Nanobody design against a biotin/lipoyl-containing protein

The target is a biotin/lipoyl-containing protein from Bacillota, or possibly one domain of it.

Target sequence: MRKFNINVNGTMYEVDVEEVGGDAPVRPSVQAAKPAPKAATPKKQTPKAAVVEGQVDIKSPMPGSIFKINVSENETVEAGQVLLILEAMKMENEIVAPQAGTVSKIMVNEGVSVNTGDQLVIIE

The site is a patch of strands and adjoining loops, approached by a 124-residue nanobody.

Starting nanobody: QVQLQESGGGLVQAGGSLRLSCAASGRADSLKIMGWFRQAPGKEREFVAAVMVDYDVTYYADSVKGRFTISRDNAKNTVFLQMNSLKPEDTAVYYCAGNNYYVILKHDSAVDYWGKGTQVTVSS

Predicted structure:
């Protein structure tokens, strides 16, 4: 029994799916019941680092995106040193260390969007 | 809310000195950086100097380095700008500025609070 299909351009098609392997989704019109392959994503996931005594919590002054991170974790910084650059409304805003210390944690990556008050860096 | 009030402006001869004051009231404890901008007639407002309220970290525009000194009196929530060796090109309205975050006060976008401005006129 030969079976044949011809691909057709410009026209709808006359598909011959006699060879459909059954890997297709069972419900092609399924939209509401999407089977999340991973566990449900947390609704809001703003990682929050605990701030211990002696640490300084550096927060975003405004909504924007992280343009550049000038420091690394465990790096020693001085007061007034630029930690990162926040781009807001196409202006670069330099976020600085208020005191000398060591970068304990960097809470963001370059290119990430942030809101006012989001943690950026923790200095100990 | 924070209120910023400038004083000390006036008319002075070239080569003279003036001392500007900016008193912060209201929720002044929330300020992290205070500073000064100036706007000459027909020019864009430009950064002059800034200081961290709780730390001894200062920033100056190149045009005023060595001539202007910013200082603070934390007991009175007051910032001062000592202007020495004044030139006619220093003629401008001087604005006190402040913010609640550790972001350098180099752009208007980094300023959370503005003063009303005080006129400084340097005659030749």

In the starting model, the binder's CDR3 pairs with the backbone of the target strand carrying E94 and V96, while CDR2 rests against the loops around target A79, G80 and P98. Residues are numbered sequentially along each chain, not by an antibody scheme. All structures and binding effects here are predictions, not experimental findings. Each trial modifies the best design so far, called the parent, and is compared with it.

Q: In trial 1, what do the binder swaps Y55R and Y102G do?

A: They bring a large predicted loss and are dropped. Both tyrosines touch target P98 in the parent, and Y55 hydrogen bonds to target Q99. The variant has no reliable pose. Losing the rings, or loosening CDR3 with glycine, could be responsible.

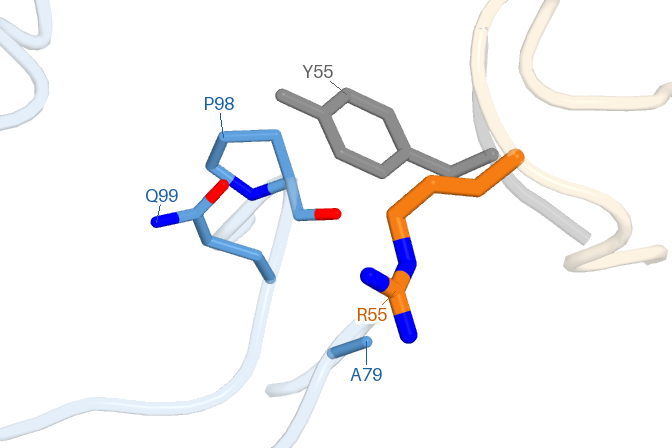
Y55R laid onto the parent's pose near target A79, P98 and Q99, with the old side chain gray, the new one orange and target residues blue. These views use one predicted model apiece and draw its polar contacts as dashes; the text follows the consensus of the predictions, so the two can differ.

Q: Trial 2 makes the swap M52L in CDR2. How does it fare?

A: Computed binding is about unchanged, and M52 stays. Methionine touches target V96 and P98, whereas leucine reaches only P98, and binder V103 loses contact with target N93. Either hydrophobic side chain seems adequate in this parent.

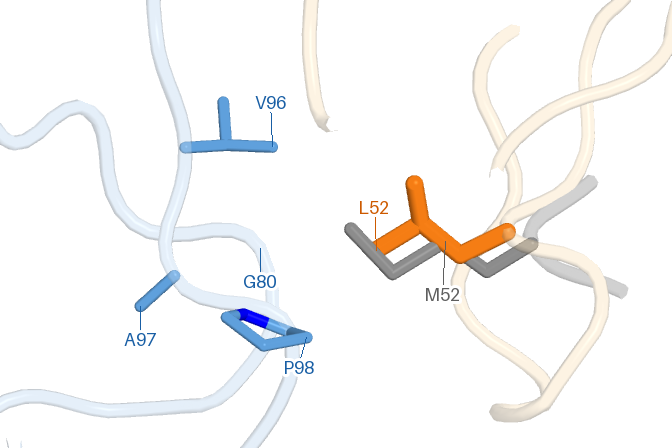
M52L beside target G80, V96, A97 and P98.

Q: What follows when trial 3 combines Y101L and Y102V in CDR3?

A: Computed binding falls sharply, so neither is kept. In the parent, Y101 lies against target S60 and P61, and Y102 against P98. Smaller aliphatic groups may cover these surfaces poorly, though the variant cannot be placed with confidence.

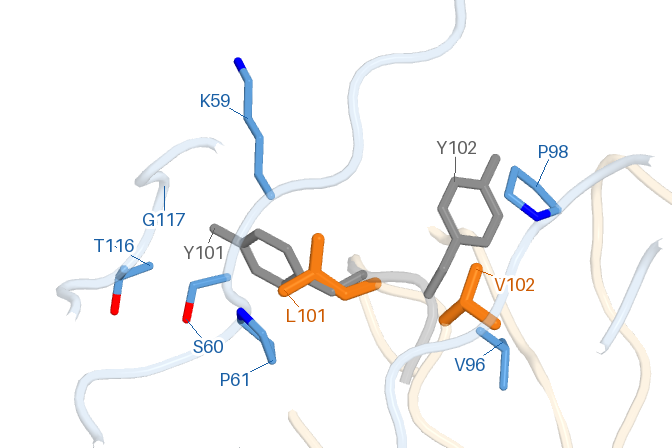
Y101L and Y102V laid onto the parent's pose near target K59, S60, P61, V96, P98, T116 and G117.

Q: Trial 4 makes Y102L alone. What happens?

A: It underperforms in silico and is discarded. Y102 forms a backbone hydrogen bond with target V96, which leucine could in principle also make. The loss therefore suggests that the tyrosine side chain matters, perhaps by covering target P98, but the new pose is uncertain.

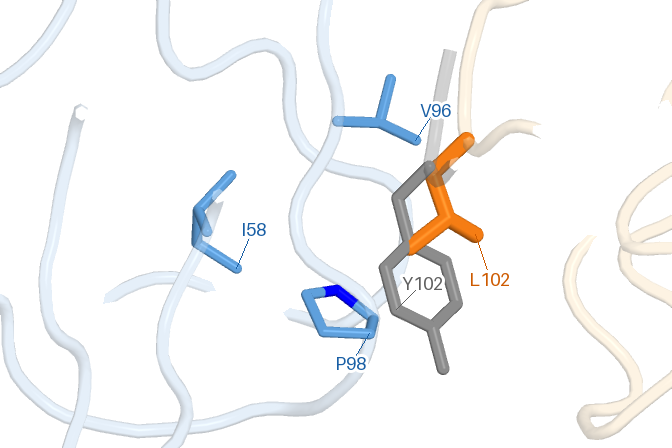
Y102L near target I58, V96 and P98.

Q: How does Y102P compare with the parent in trial 5?

A: It is predicted to destabilize the complex, and tyrosine remains. Proline lacks the aromatic ring and also constrains the backbone and removes its NH, which may hinder pairing with target V96. No dependable pose is available to confirm this.

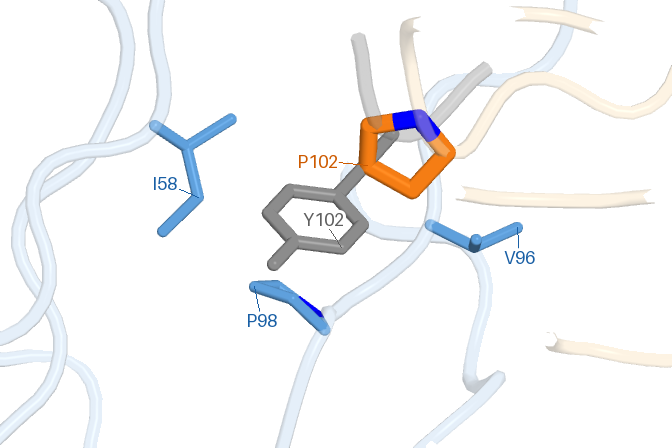
Y102P near target I58, V96 and P98.

Q: Trial 6 pairs Y55F in CDR2 with V103L in CDR3. What is the result?

A: The result is a predicted loss, and the parent stands. Phenylalanine lacks the hydroxyl that Y55 can offer target Q99, while leucine may fit poorly where V103 sits among target P61, N93 and I95. With both changed and the pose unresolved, neither can be singled out.

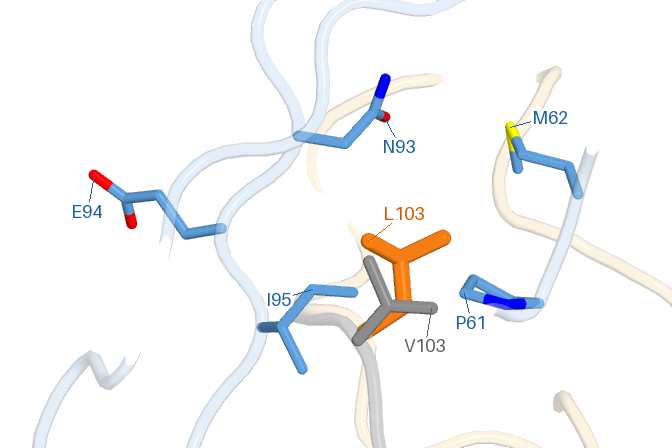
V103L among target P61, M62, N93, E94 and I95.

Q: What do Y102M and V103Y do in trial 7?

A: The pair underperforms by a wide margin in silico and is set aside. It removes the ring beside target P98 and puts a bulky one where valine meets target P61, N93 and I95. Lost packing and crowding are both plausible, although the new contacts cannot be assigned.

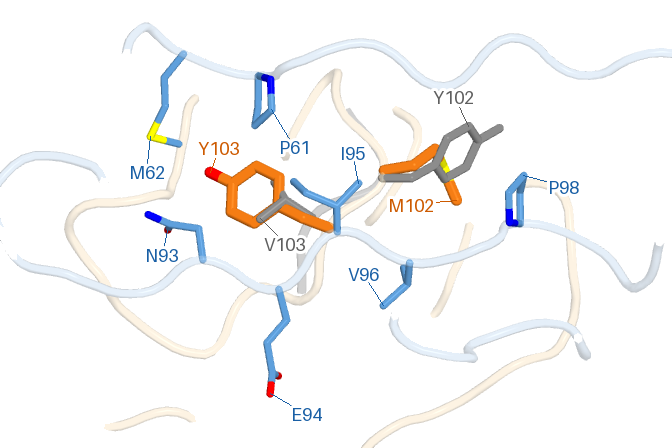
Y102M and V103Y laid onto the parent's pose near target P61, M62, N93, E94, I95, V96 and P98.

Q: Trial 8 introduces Y55L and Y102V. Which way does it go?

A: Computed binding goes far down, leaving the parent in place. As in trial 1, both tyrosines touching target P98 disappear and no trustworthy pose emerges. Hydrophobic character alone apparently cannot replace this pair.

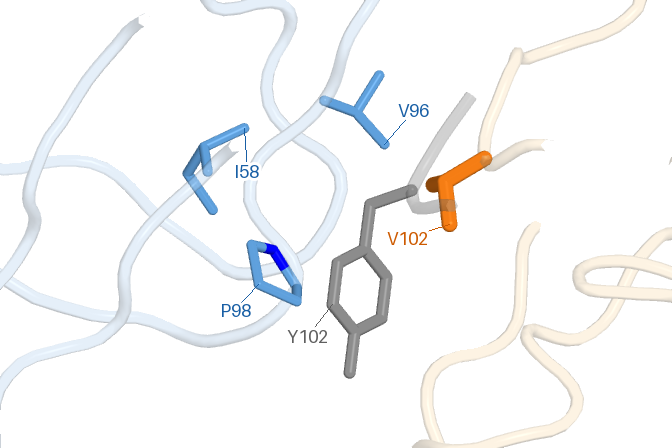
Y102V near target I58, V96 and P98.

Q: What is the effect of I33F, in CDR1, in trial 9?

A: It outperforms the parent in silico and is carried forward. I33 has no consistent contact with the target, but the longer phenylalanine reaches target V96, a nonpolar partner that probably suits its ring. Binder M52 gives up V96, and binder Y55 trades its P98 contact and Q99 hydrogen bond for contact with target A79.

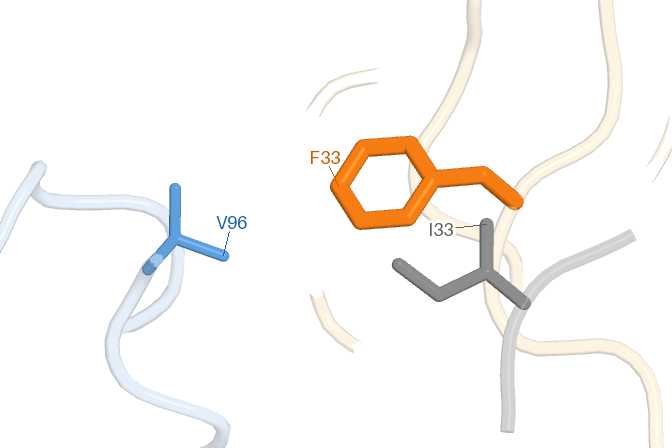
I33F beside target V96.

Q: Trial 10 makes Y101F and I104V in CDR3. How do they fare?

A: Together they give a predicted loss and are not retained. F101 still touches target P61, and V104 keeps the backbone hydrogen bond and packing with target E94. However, the shorter valine no longer reaches target V96. That may outweigh a new contact between binder V57 and target G80, though Y101F could also contribute.

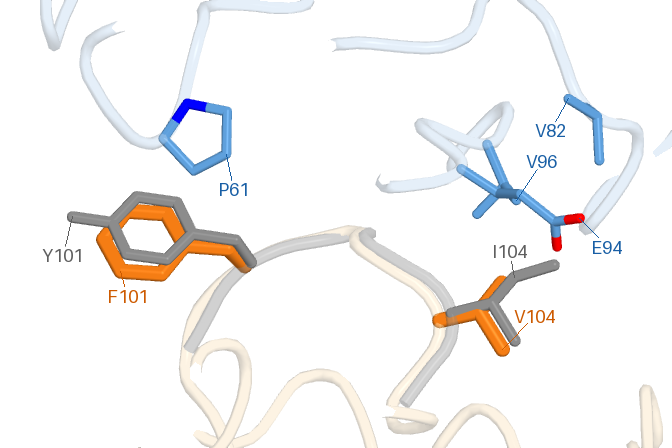
Y101F and I104V with target P61, V82, E94 and V96.

Q: What does F33N do in trial 11?

A: It is predicted to destabilize the complex greatly, so F33 stays. A small polar amide replaces the ring lying on target V96, and the binder's placement becomes uncertain. This fits a preference for a large nonpolar group here.

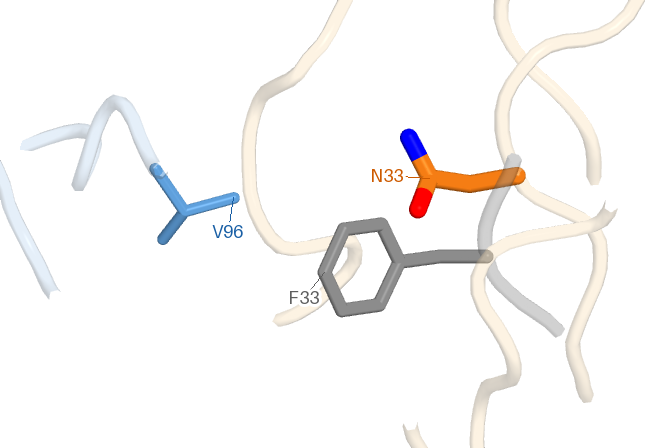
F33N beside target V96.

Q: Trial 12 combines M52L and D54S in CDR2. What is the outcome?

A: A large predicted gain makes this the new parent. D54 has no stable target partner, whereas S54 hydrogen bonds to the backbone of target P98. L52 keeps methionine's contact with P98 but loses the one with G80. Binder V57, Y101 and Y102 gain contacts with target G80, S60 and I58 respectively, while binder S109 loses a hydrogen bond to target N93. The neutral result for M52L in trial 2 points toward serine, but that parent was different, so the credit belongs to the pair.

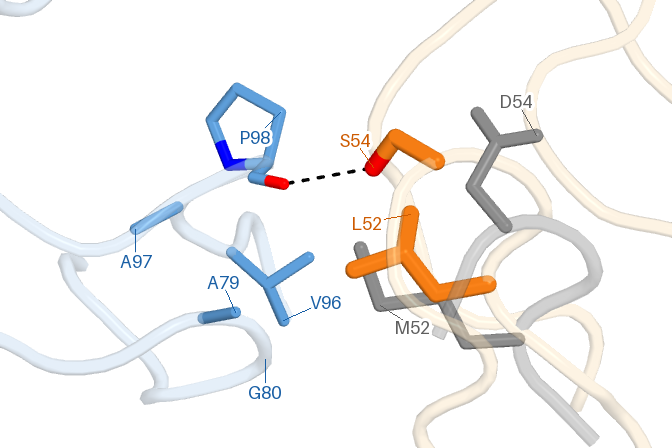
M52L and D54S with target A79, G80, V96, A97 and P98.

Q: How does S54I perform in trial 13?

A: Computed binding goes down, and serine is kept. Isoleucine has no hydroxyl for the backbone of target P98 and finds no lasting contact in exchange, suggesting that serine's hydrogen bond is useful.

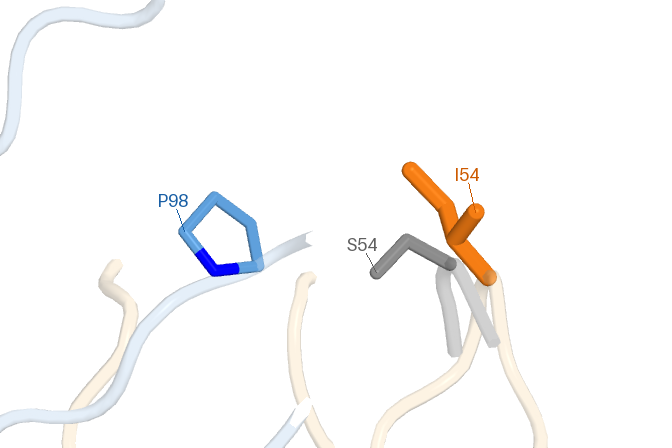
S54I beside target P98.

Q: Trial 14 makes N99T in the binder's CDR3. What happens?

A: It is predicted to stabilize the complex and joins the parent. Neither asparagine nor threonine consistently touches the target, so the contacts do not explain the result. An effect on CDR3's own shape is one possibility.

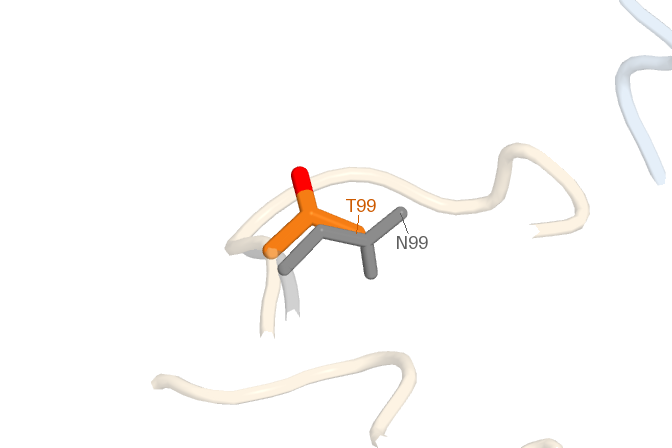
N99T, with no target residue close enough to be drawn.

Q: What does I104L, in CDR3, do in trial 15?

A: It underperforms in silico, and I104 remains. Leucine preserves the backbone hydrogen bond and packing with target E94 but, like valine, loses target V96. Binder Y101 and V103 also lose contact with target K59 and N93 respectively. Both the length and the branching of isoleucine appear to matter.

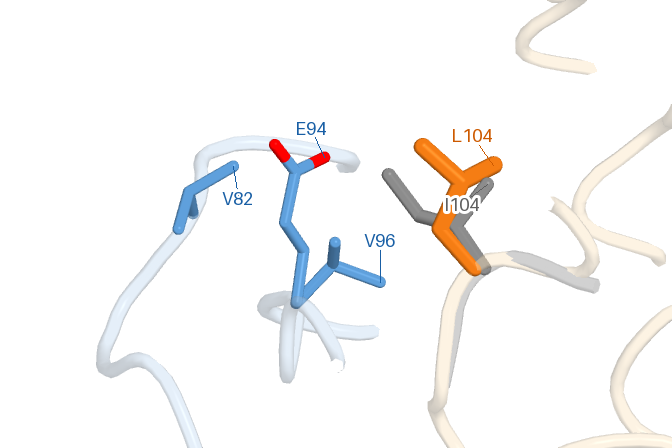
I104L with target V82, E94 and V96.

The best design overall comes from trial 14. It carries I33F, M52L, D54S and N99T, far outperforms the starting nanobody in silico, and has a confidently predicted interface.

Final nanobody: QVQLQESGGGLVQAGGSLRLSCAASGRADSLKFMGWFRQAPGKEREFVAAVLVSYDVTYYADSVKGRFTISRDNAKNTVFLQMNSLKPEDTAVYYCAGTNYYVILKHDSAVDYWGKGTQVTVSS

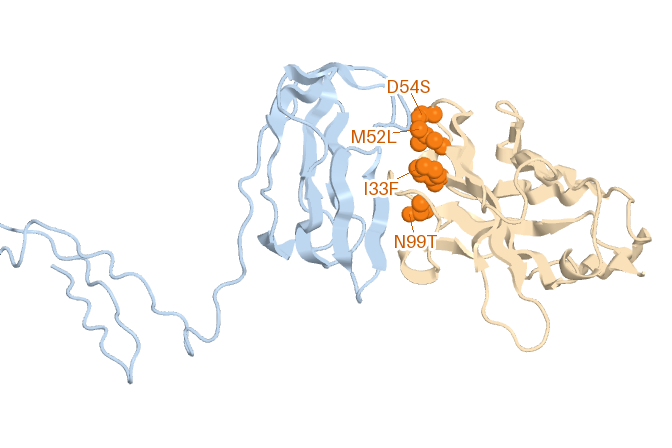
The final complex, with the target pale blue, the binder pale orange and side chains that differ from the start as orange spheres.

For this target, the predictions favor a CDR3 that pairs with the strand at target V96 and E94 through the backbones of binder Y102 and I104. They favor tyrosine at 102 to cover target I58, V96 and P98, and isoleucine at 104 to reach V96. Binder Y101 and V103 both meet target P61, although neither was varied alone. The salt bridge from binder K106 to target E94, and the hydrogen bonds from binder Y59 and H107 to the backbones of target G80 and E92, are present but untested.

Around that core, the predictions favor phenylalanine at binder position 33 against target V96, a hydrophobic residue at 52 and a small hydrogen-bonding serine at 54 beside target P98, and threonine at binder position 99. They argue against replacing Y102 with a nonaromatic residue, shortening or rebranching I104, putting a small polar group at 33, or exchanging the hydroxyl at 54 for a bulkier nonpolar side chain.